Interviewer: The target is a DUF3764 domain-containing protein from Pseudomonadota: MKLIMNFEVSKGYETWKKAFLANEPMRQRHNINLLAYGHADDNENNVYSVIEIPAMEVMQDMLKDPDMVTLRENAGVILETQSMIKLVE

The starting minibinder is: SELMERFLRIFRRERERLRETAPEGLREEFDRVMDDLEEILRQSPYFEAYLERLRRELSEEEVERRMERVAASLIRDQLQVIRLMAQQ

Co-folded model of the target and the binder:
């Protein structure tokens, strides 16, 4: 299934992007495919990513991982701005 | 630790507040997921180290506010997942 993730960042897009791309081993461990990522054309702090996951339980488990709090905060993710949309093809 | 106990008190308060936003039919699942999440956080040396960093870098008021935002965000993430799973 495919999810759209959206959030704002406080440390600049490039800081987030570097951390996000470096986190590929975490994505591979959870069978998460990165399909697309970027920021809104009119707001470089408004970030989107599109991921593919085997099931919602994968996202549930990942979001319970305390390391994900630290990783997102260090990357500049403003946690309260995060949302996700499940895509239906 | 003292910081972990402080965070968990905030977490339980936010959990009760946000439970009211869950559809009634999903509250049992919410409670089960929150019990699991609380235990994961309580046992994590990585999360404890994160809280210690907050105390070192922020004022007491800022630490309190950040703990509330982190707690609420963690709970909202699980509410979103629970809701999406229920739509399957």
């Amino acid at each position: 299934m495919k999810l759209i993730m959206n959030f704002e960042v406080s440390k600049g897009y490039e800081t987030w992007k570097k951390a996000f791309l470096a986190n590929e081993p975490m994505r591979q461990r959870h069978n998460i495919n990165l399909l697309a990522y970027g920021h809104a054309d009119d707001n470089e702090n408004n970030v989107y990513s599109v991921i593919e996951i085997p099931a919602m339980e994968v996202m549930q488990d990942m979001l319970k991982d305390p390391d994900m709090v630290t990783l997102r905060e260090n990357a500049g993710v403003i946690l309260e701005t995060q949302s996700m949309i499940k895509l239906v093809e | 630790s003292e910081l972990m106990e402080r965070f968990l008190r905030i977490f339980r308060r936010e959990r009760e507040r946000l439970r009211e936003t869950a559809p009634e039919g999903l509250r049992e699942e919410f409670d089960r997921v929150m019990d699991d999440l609380e235990e994961i956080l309580r046992q994590s040396p990585y999360f404890e180290a994160y809280l210690e960093r907050l105390r070192r870098e922020l004022s007491e008021e800022e630490v309190e506010r950040r703990m509330e935002r982190v707690a609420a965000s963690l709970i909202r993430d699980q509410l979103q997942v629970i809701r999406l799973m229920a739509q399957q």

All structures and binding effects here are predicted by computation rather than measured.

The first round gives the binder leucine in place of Arg53 in helix 3, with proline in place of Arg66 and glutamate in place of Arg69 in helix 4. What happens?

Designer: It ranks far lower than the start. The arginines' hydrogen bond to target Asn74 and salt bridges to target Glu73 and Glu80 all disappear. Proline may also disrupt the helix.

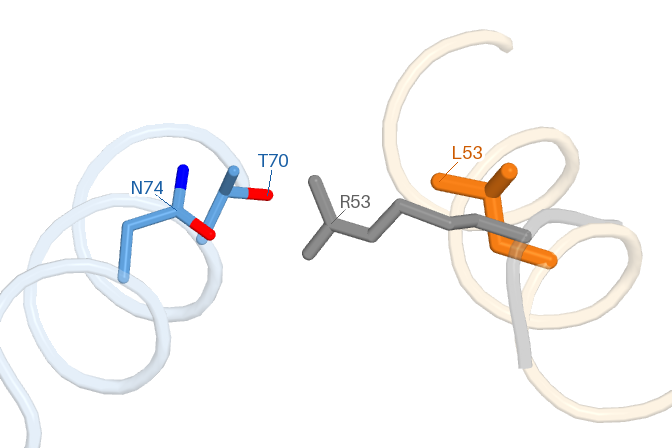
Leucine (orange) in place of Arg53 (gray), with target Thr70 and Asn74 (blue). The close-ups each come from a single predicted structure, whose polar contacts are dashed; the discussion ignores those that don't recur across predictions.

Interviewer: What about phenylalanine in place of Tyr46 in helix 3 and leucine in place of Gln80 in helix 4?

Designer: The pair is predicted to destabilize the complex. Either ring only grazes target Asp67, but leucine loses Gln80's packing and backbone hydrogen bond with target Met84, the likelier cost.

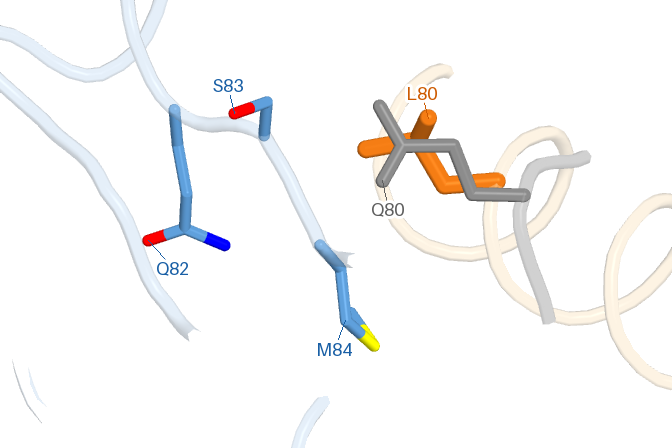
Leucine in place of Gln80, with target Gln82, Ser83 and Met84.

Interviewer: Next come alanine in place of Asp36 in helix 2, leucine in place of Arg53 and, in helix 4, alanine in place of Val81 and lysine in place of Leu84.

Designer: That ranks far lower, with no reliable binding arrangement. Val81 and Leu84 normally cover target Met56 and Met84, a greasy patch that smaller or charged side chains probably suit poorly. Alanine also cannot reproduce Asp36's salt bridge with target Lys64.

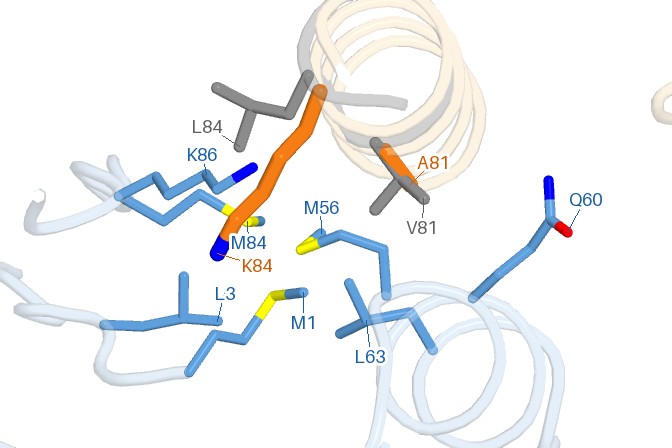
Alanine in place of Val81 and lysine in place of Leu84, overlaid on the earlier pose near target Met56, Met84 and Lys86.

Interviewer: And asparagine in place of Arg53, with lysine in place of Arg69, glutamate in place of Gln78 and aspartate in place of Leu84 along helix 4?

Designer: Strong destabilization is predicted, and the binder cannot be placed with confidence. Glutamate cannot donate a hydrogen bond to the backbone of target Gln60 as Gln78 can, and aspartate would bring charge to the methionine patch. Either could contribute.

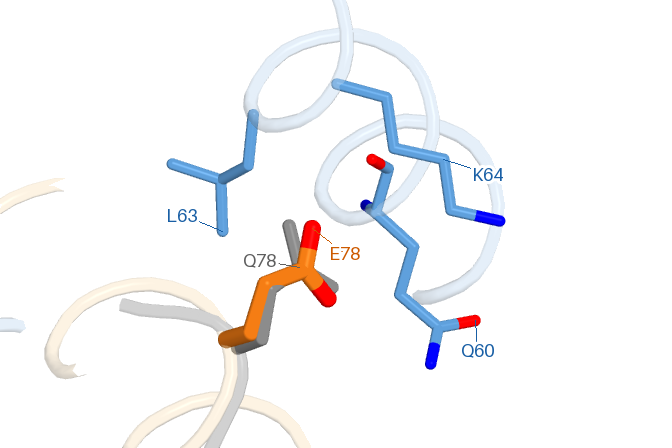
Glutamate in place of Gln78, with target Gln60, Leu63 and Lys64.

Interviewer: How about alanine in place of Arg53, asparagine in place of Val70 in helix 4, leucine in place of Val81 and isoleucine in place of the terminal Gln88?

Designer: It ranks much lower. Leu81 additionally reaches target Met59 and Leu63, and Ile88 rests against target Met1 and Lys86. However, the bond to target Asn74 goes, as does Val70's light touch on target Val69 and Glu73. More packing does not guarantee improvement.

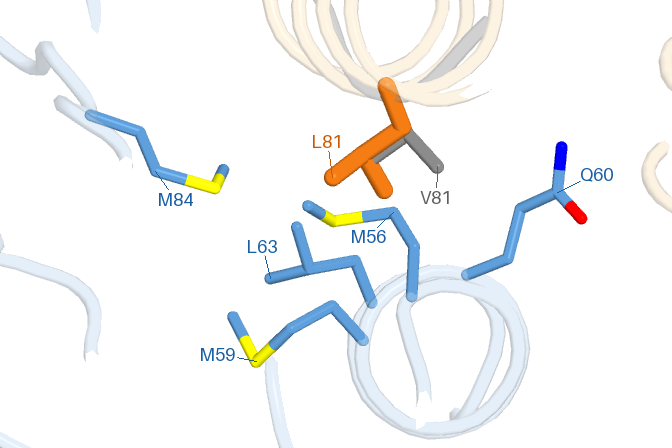
Leucine in place of Val81, with target Met56, Met59, Leu63 and Met84.

Interviewer: Suppose helix 2 takes threonine in place of Val33, and helix 4 glutamine in place of Leu74 and glutamate in place of Asp77?

Designer: The ranking hardly moves, so the start remains the running best. Gln74 still meets target Val69, and Thr33 stays peripheral. Glu77 preserves the packing against target Leu63 and the salt bridge with target Arg72, suggesting either acid fits.

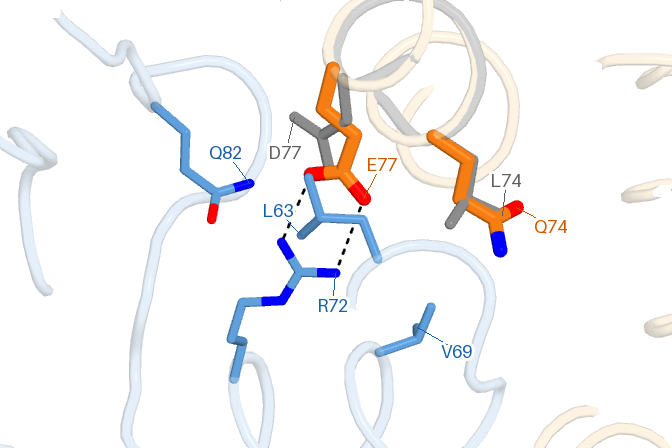
Glutamate in place of Asp77 and glutamine in place of Leu74, with target Leu63, Val69 and Arg72.

Interviewer: What of asparagine in place of Leu41 in helix 2 and isoleucine in place of Val81?

Designer: Predicted stability is about unchanged, and neither is kept. Ile81 adds contact with target Met59, while binder positions 40, 41 and 44 loosen around target Pro66. Gain and loss may cancel.

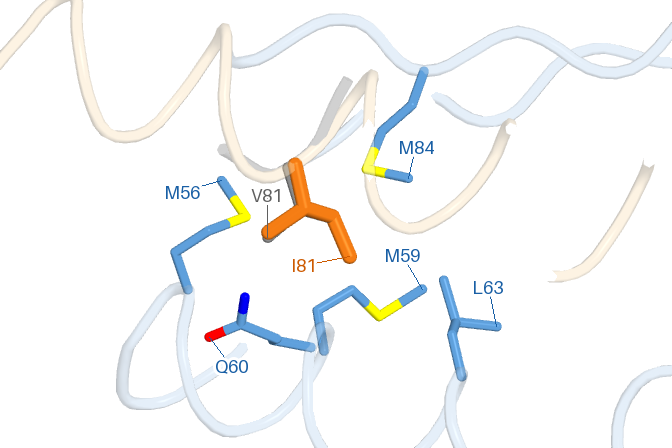
Isoleucine in place of Val81, with target Met56, Met59, Gln60 and Met84.

Interviewer: Then aspartate in place of Leu37 in helix 2, with phenylalanine in place of Leu84?

Designer: Together they are predicted to destabilize the complex greatly. Both positions keep their partners, but binder Gln78 loses its packing with target Lys64, and binder Gln80 its bond to target Met84. The new charge or the bulkier ring may unsettle these neighbours.

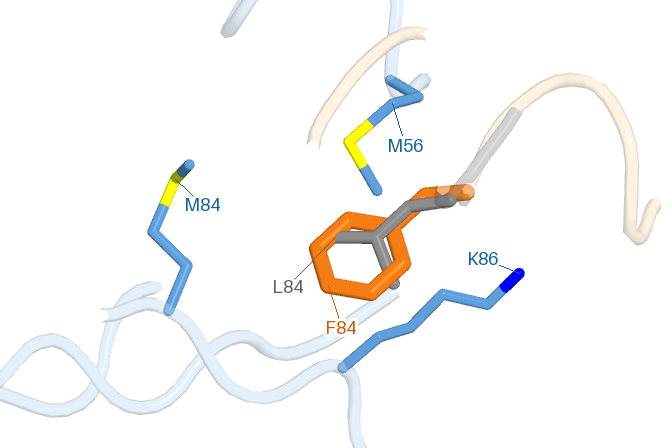
Phenylalanine in place of Leu84, with target Met56, Met84 and Lys86.

Interviewer: Within helix 4, what do isoleucine in place of Ser73 and tryptophan in place of Gln78 do?

Designer: The design ranks far lower, and its placement is uncertain. The original residues sit against target Leu79, Gln60 and Lys64, so larger ones may keep the helix from seating.

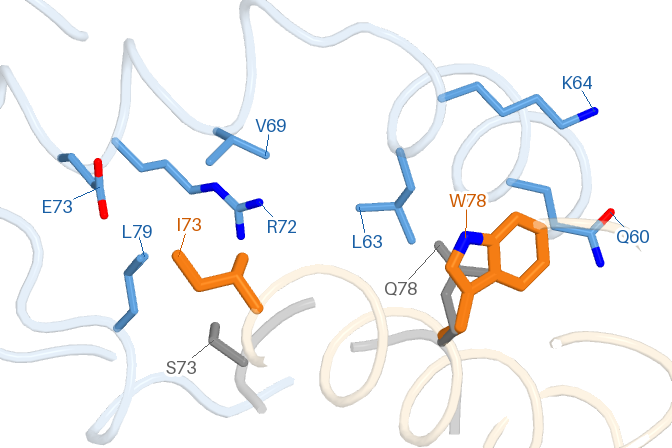
Isoleucine in place of Ser73 and tryptophan in place of Gln78, with target Gln60, Lys64 and Leu79.

Interviewer: And within helix 2, proline in place of Glu29 and serine in place of Val33?

Designer: These are predicted to stabilize the complex, and both enter the running best. Pro29 makes no lasting target contact, and Ser33 only brushes target Gln60 and Lys64. Binder Gln78 gains a hydrogen bond to target Gln60, so the benefit may be indirect.

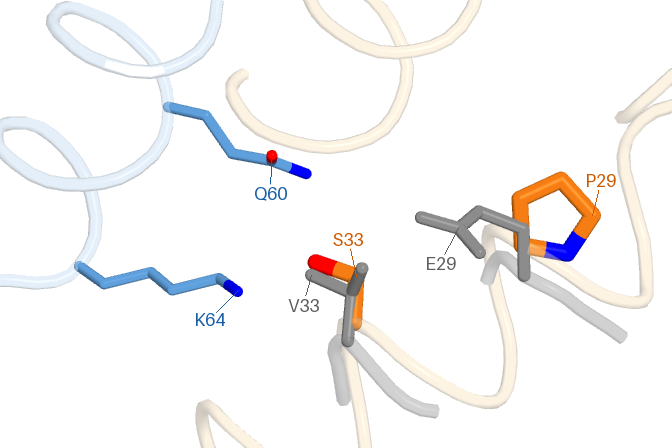
Serine in place of Val33 and proline in place of Glu29, with target Gln60 and Lys64.

Interviewer: From there, what about tryptophan in place of Asp36 and methionine in place of Gln88?

Designer: That ranks far below the running best. Met88 lies against target Met1, but tryptophan gives up the salt bridge to target Lys64, plausibly the larger effect.

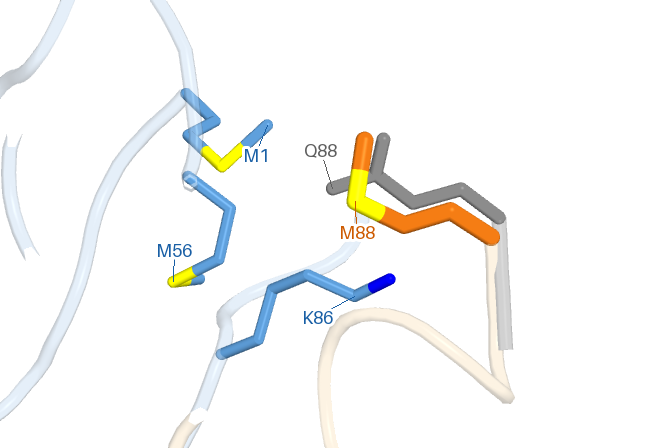
Methionine in place of Gln88, with target Met1, Met56 and Lys86.

Interviewer: The next round has valine in place of Ser33, tyrosine in place of Leu37 and glutamine in place of Asp77.

Designer: A large destabilization is predicted. Tyr37 bonds to the backbone of target Leu63, and Gln77 to target Gln82, but the neutral amide forfeits the salt bridge with target Arg72. Binder Gln78's recently gained bond also vanishes, perhaps because valine returns.

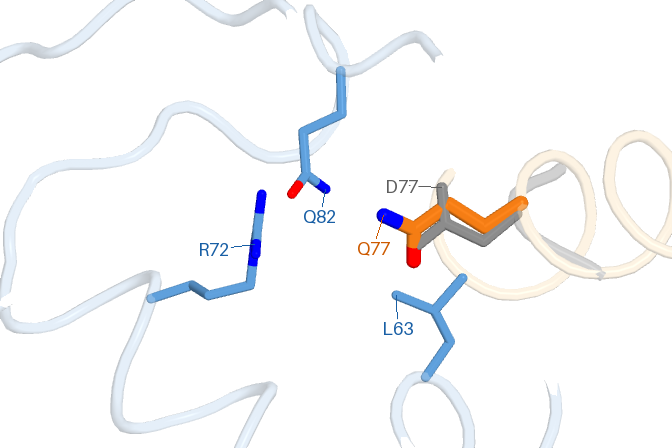
Glutamine in place of Asp77, with target Leu63, Arg72 and Gln82.

Interviewer: What follows from glutamate in place of Asp36, tryptophan in place of Tyr46 and serine in place of Asp77?

Designer: A much lower rank. Glu36 still pairs with target Lys64, and Trp46 still leans on target Asp67. Short, uncharged serine loses the bridge to target Arg72 and most contact with target Leu63, making it the main suspect.

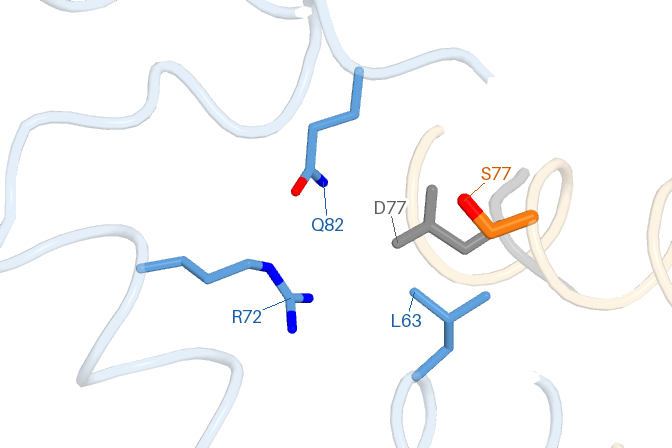
Serine in place of Asp77, with target Leu63, Arg72 and Gln82.

Interviewer: Now glutamate in place of Asp36 comes with helix 4 changes: lysine in place of Arg66, alanine in place of Ser73 and lysine in place of Arg76.

Designer: This ranks higher and becomes the running best. Glu36 and Lys66 maintain the bridges to target Lys64 and Glu73, although Glu36 nears the like charge of target Asp61. Ala73 fits against target Leu79 and now Glu80, while Lys76 has no steady partner. The small nonpolar alanine may help, but its effect is not isolated.

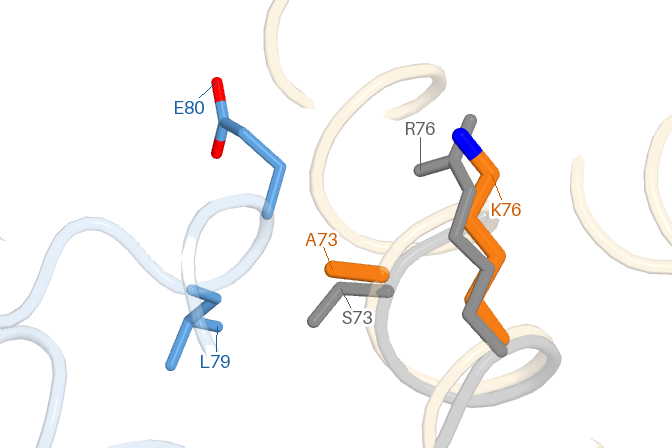
Alanine in place of Ser73 and lysine in place of Arg76, with target Leu79 and Glu80.

Interviewer: How about valine in place of Ala22 in a loop, plus isoleucine in place of Met34 and arginine in place of Gln43 in helix 2?

Designer: It ranks about level and is not carried forward. None of these positions steadily touches the target, before or after, though some contacts shift elsewhere.

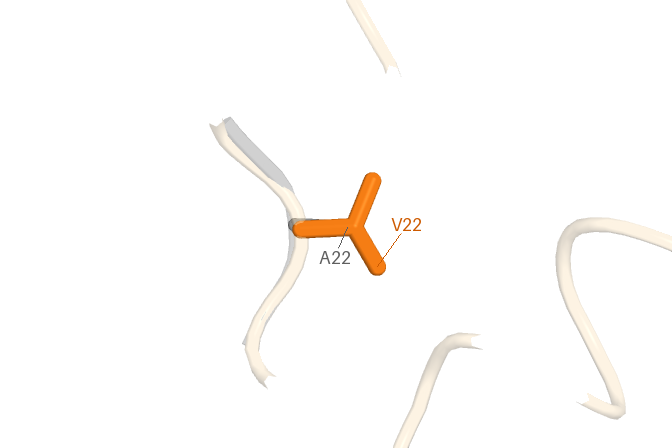
Valine in place of Ala22, with no target residue near enough to draw.

Interviewer: And arginine in place of Gln43, alongside serine in place of Tyr46 and, in helix 4, serine in place of Gln87?

Designer: The set is predicted to stabilize the complex and joins the running best. Ser46 hydrogen-bonds to target Asp67, which tyrosine only skimmed, and binder Leu41 and Phe47 settle onto target Pro66. Arg43 and Ser87 lack steady target contacts, so Ser46 is the likeliest contributor, though unproven.

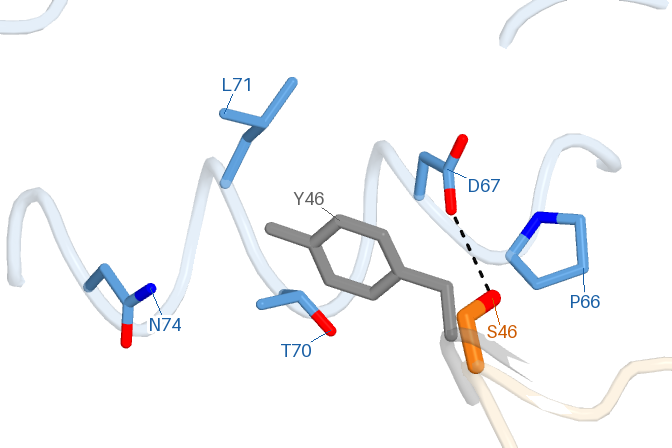
Serine in place of Tyr46, with target Pro66, Asp67 and Thr70.

Interviewer: What about tyrosine in place of the loop residue Ser44, tryptophan in place of Gln78 and serine in place of Leu84?

Designer: The variant ranks far lower. Tryptophan presses against target Leu63 and Lys64 but loses the hydrogen bonds to target Gln60, and binder Leu37 and Ile40 shed contacts. Ser84's new bond to target Lys86 apparently cannot compensate.

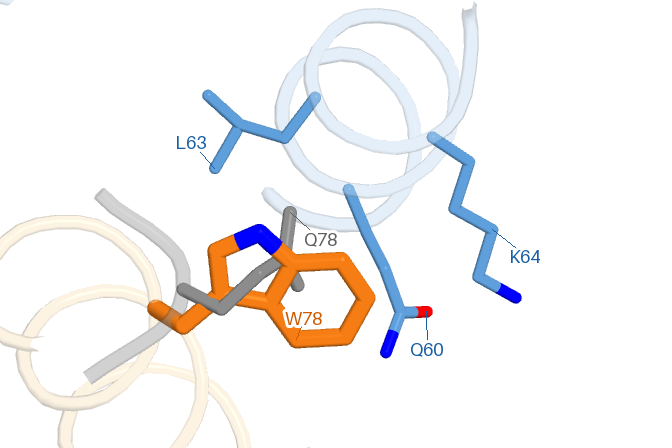
Tryptophan in place of Gln78, with target Gln60, Leu63 and Lys64.

Interviewer: And tyrosine in place of Arg53, with tyrosine in place of Ile82 in helix 4?

Designer: That is predicted to destabilize the complex. Tyr82 gains a hydrogen bond to target Gln60, but Tyr53 finds no partner, binder Val81 leaves target Met84, and binder Tyr50 shifts from target Val69 to Thr70. The contacts do not settle the cause.

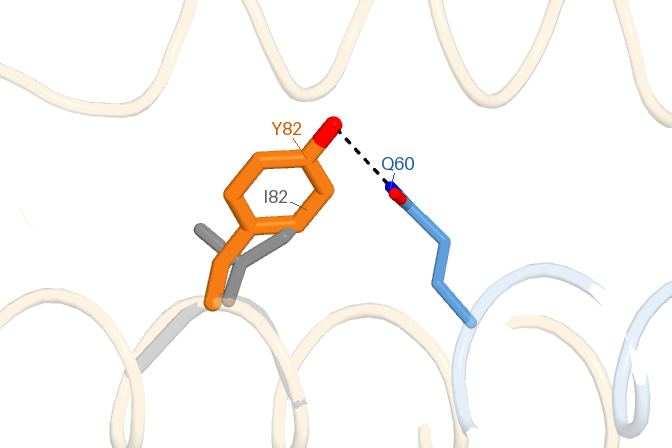
Tyrosine in place of Ile82, with target Gln60.

Interviewer: Which design is best overall?

Designer: The one from round sixteen, carrying Pro29, Ser33, Glu36, Arg43, Ser46, Lys66, Ala73, Lys76 and Ser87. It ranks far higher than the start, with a confidently predicted interface. Its sequence is: SELMERFLRIFRRERERLRETAPEGLREPFDRSMDELEEILRRSPSFEAYLERLRRELSEEEVERKMERVAAALIKDQLQVIRLMASQ

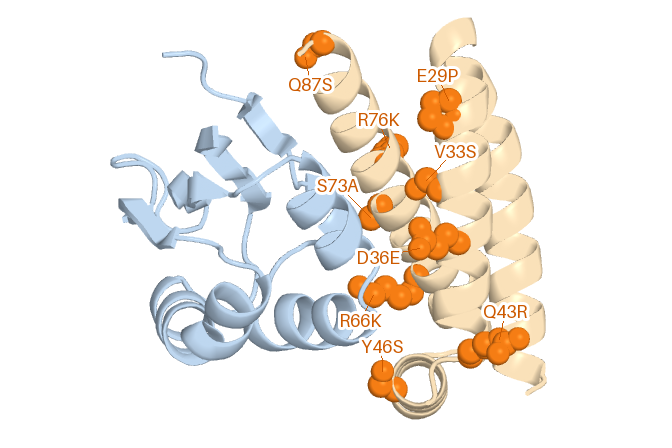
The final complex, with the target pale blue, the binder pale orange and side chains that differ from the start as orange spheres.

Interviewer: So what does this target want from a binder?

Designer: Since changes come in groups, preferences at single positions are inferences. Along helix 4, the predictions favor an acid at 77 for target Arg72, and glutamines at 78 and 80 to bond with the target backbone at Gln60 and Met84. They favor medium-sized hydrophobic residues at 81, 84 and 85 around target Met56, a small residue at 73 against target Leu79, and a positive charge at 66 for target Glu73.

Elsewhere, they favor an acid at 36 and leucine at 37 for target Lys64, nonpolar residues at 40, 41 and 47 around target Pro66, and serine at 46 for target Asp67. Binder Tyr50, never varied, meets target Val69 and Glu73.

The predictions go against designs that remove the acid at 36 or 77, put tryptophan at 78 or charge at 84, or trade established salt bridges and backbone hydrogen bonds for extra packing.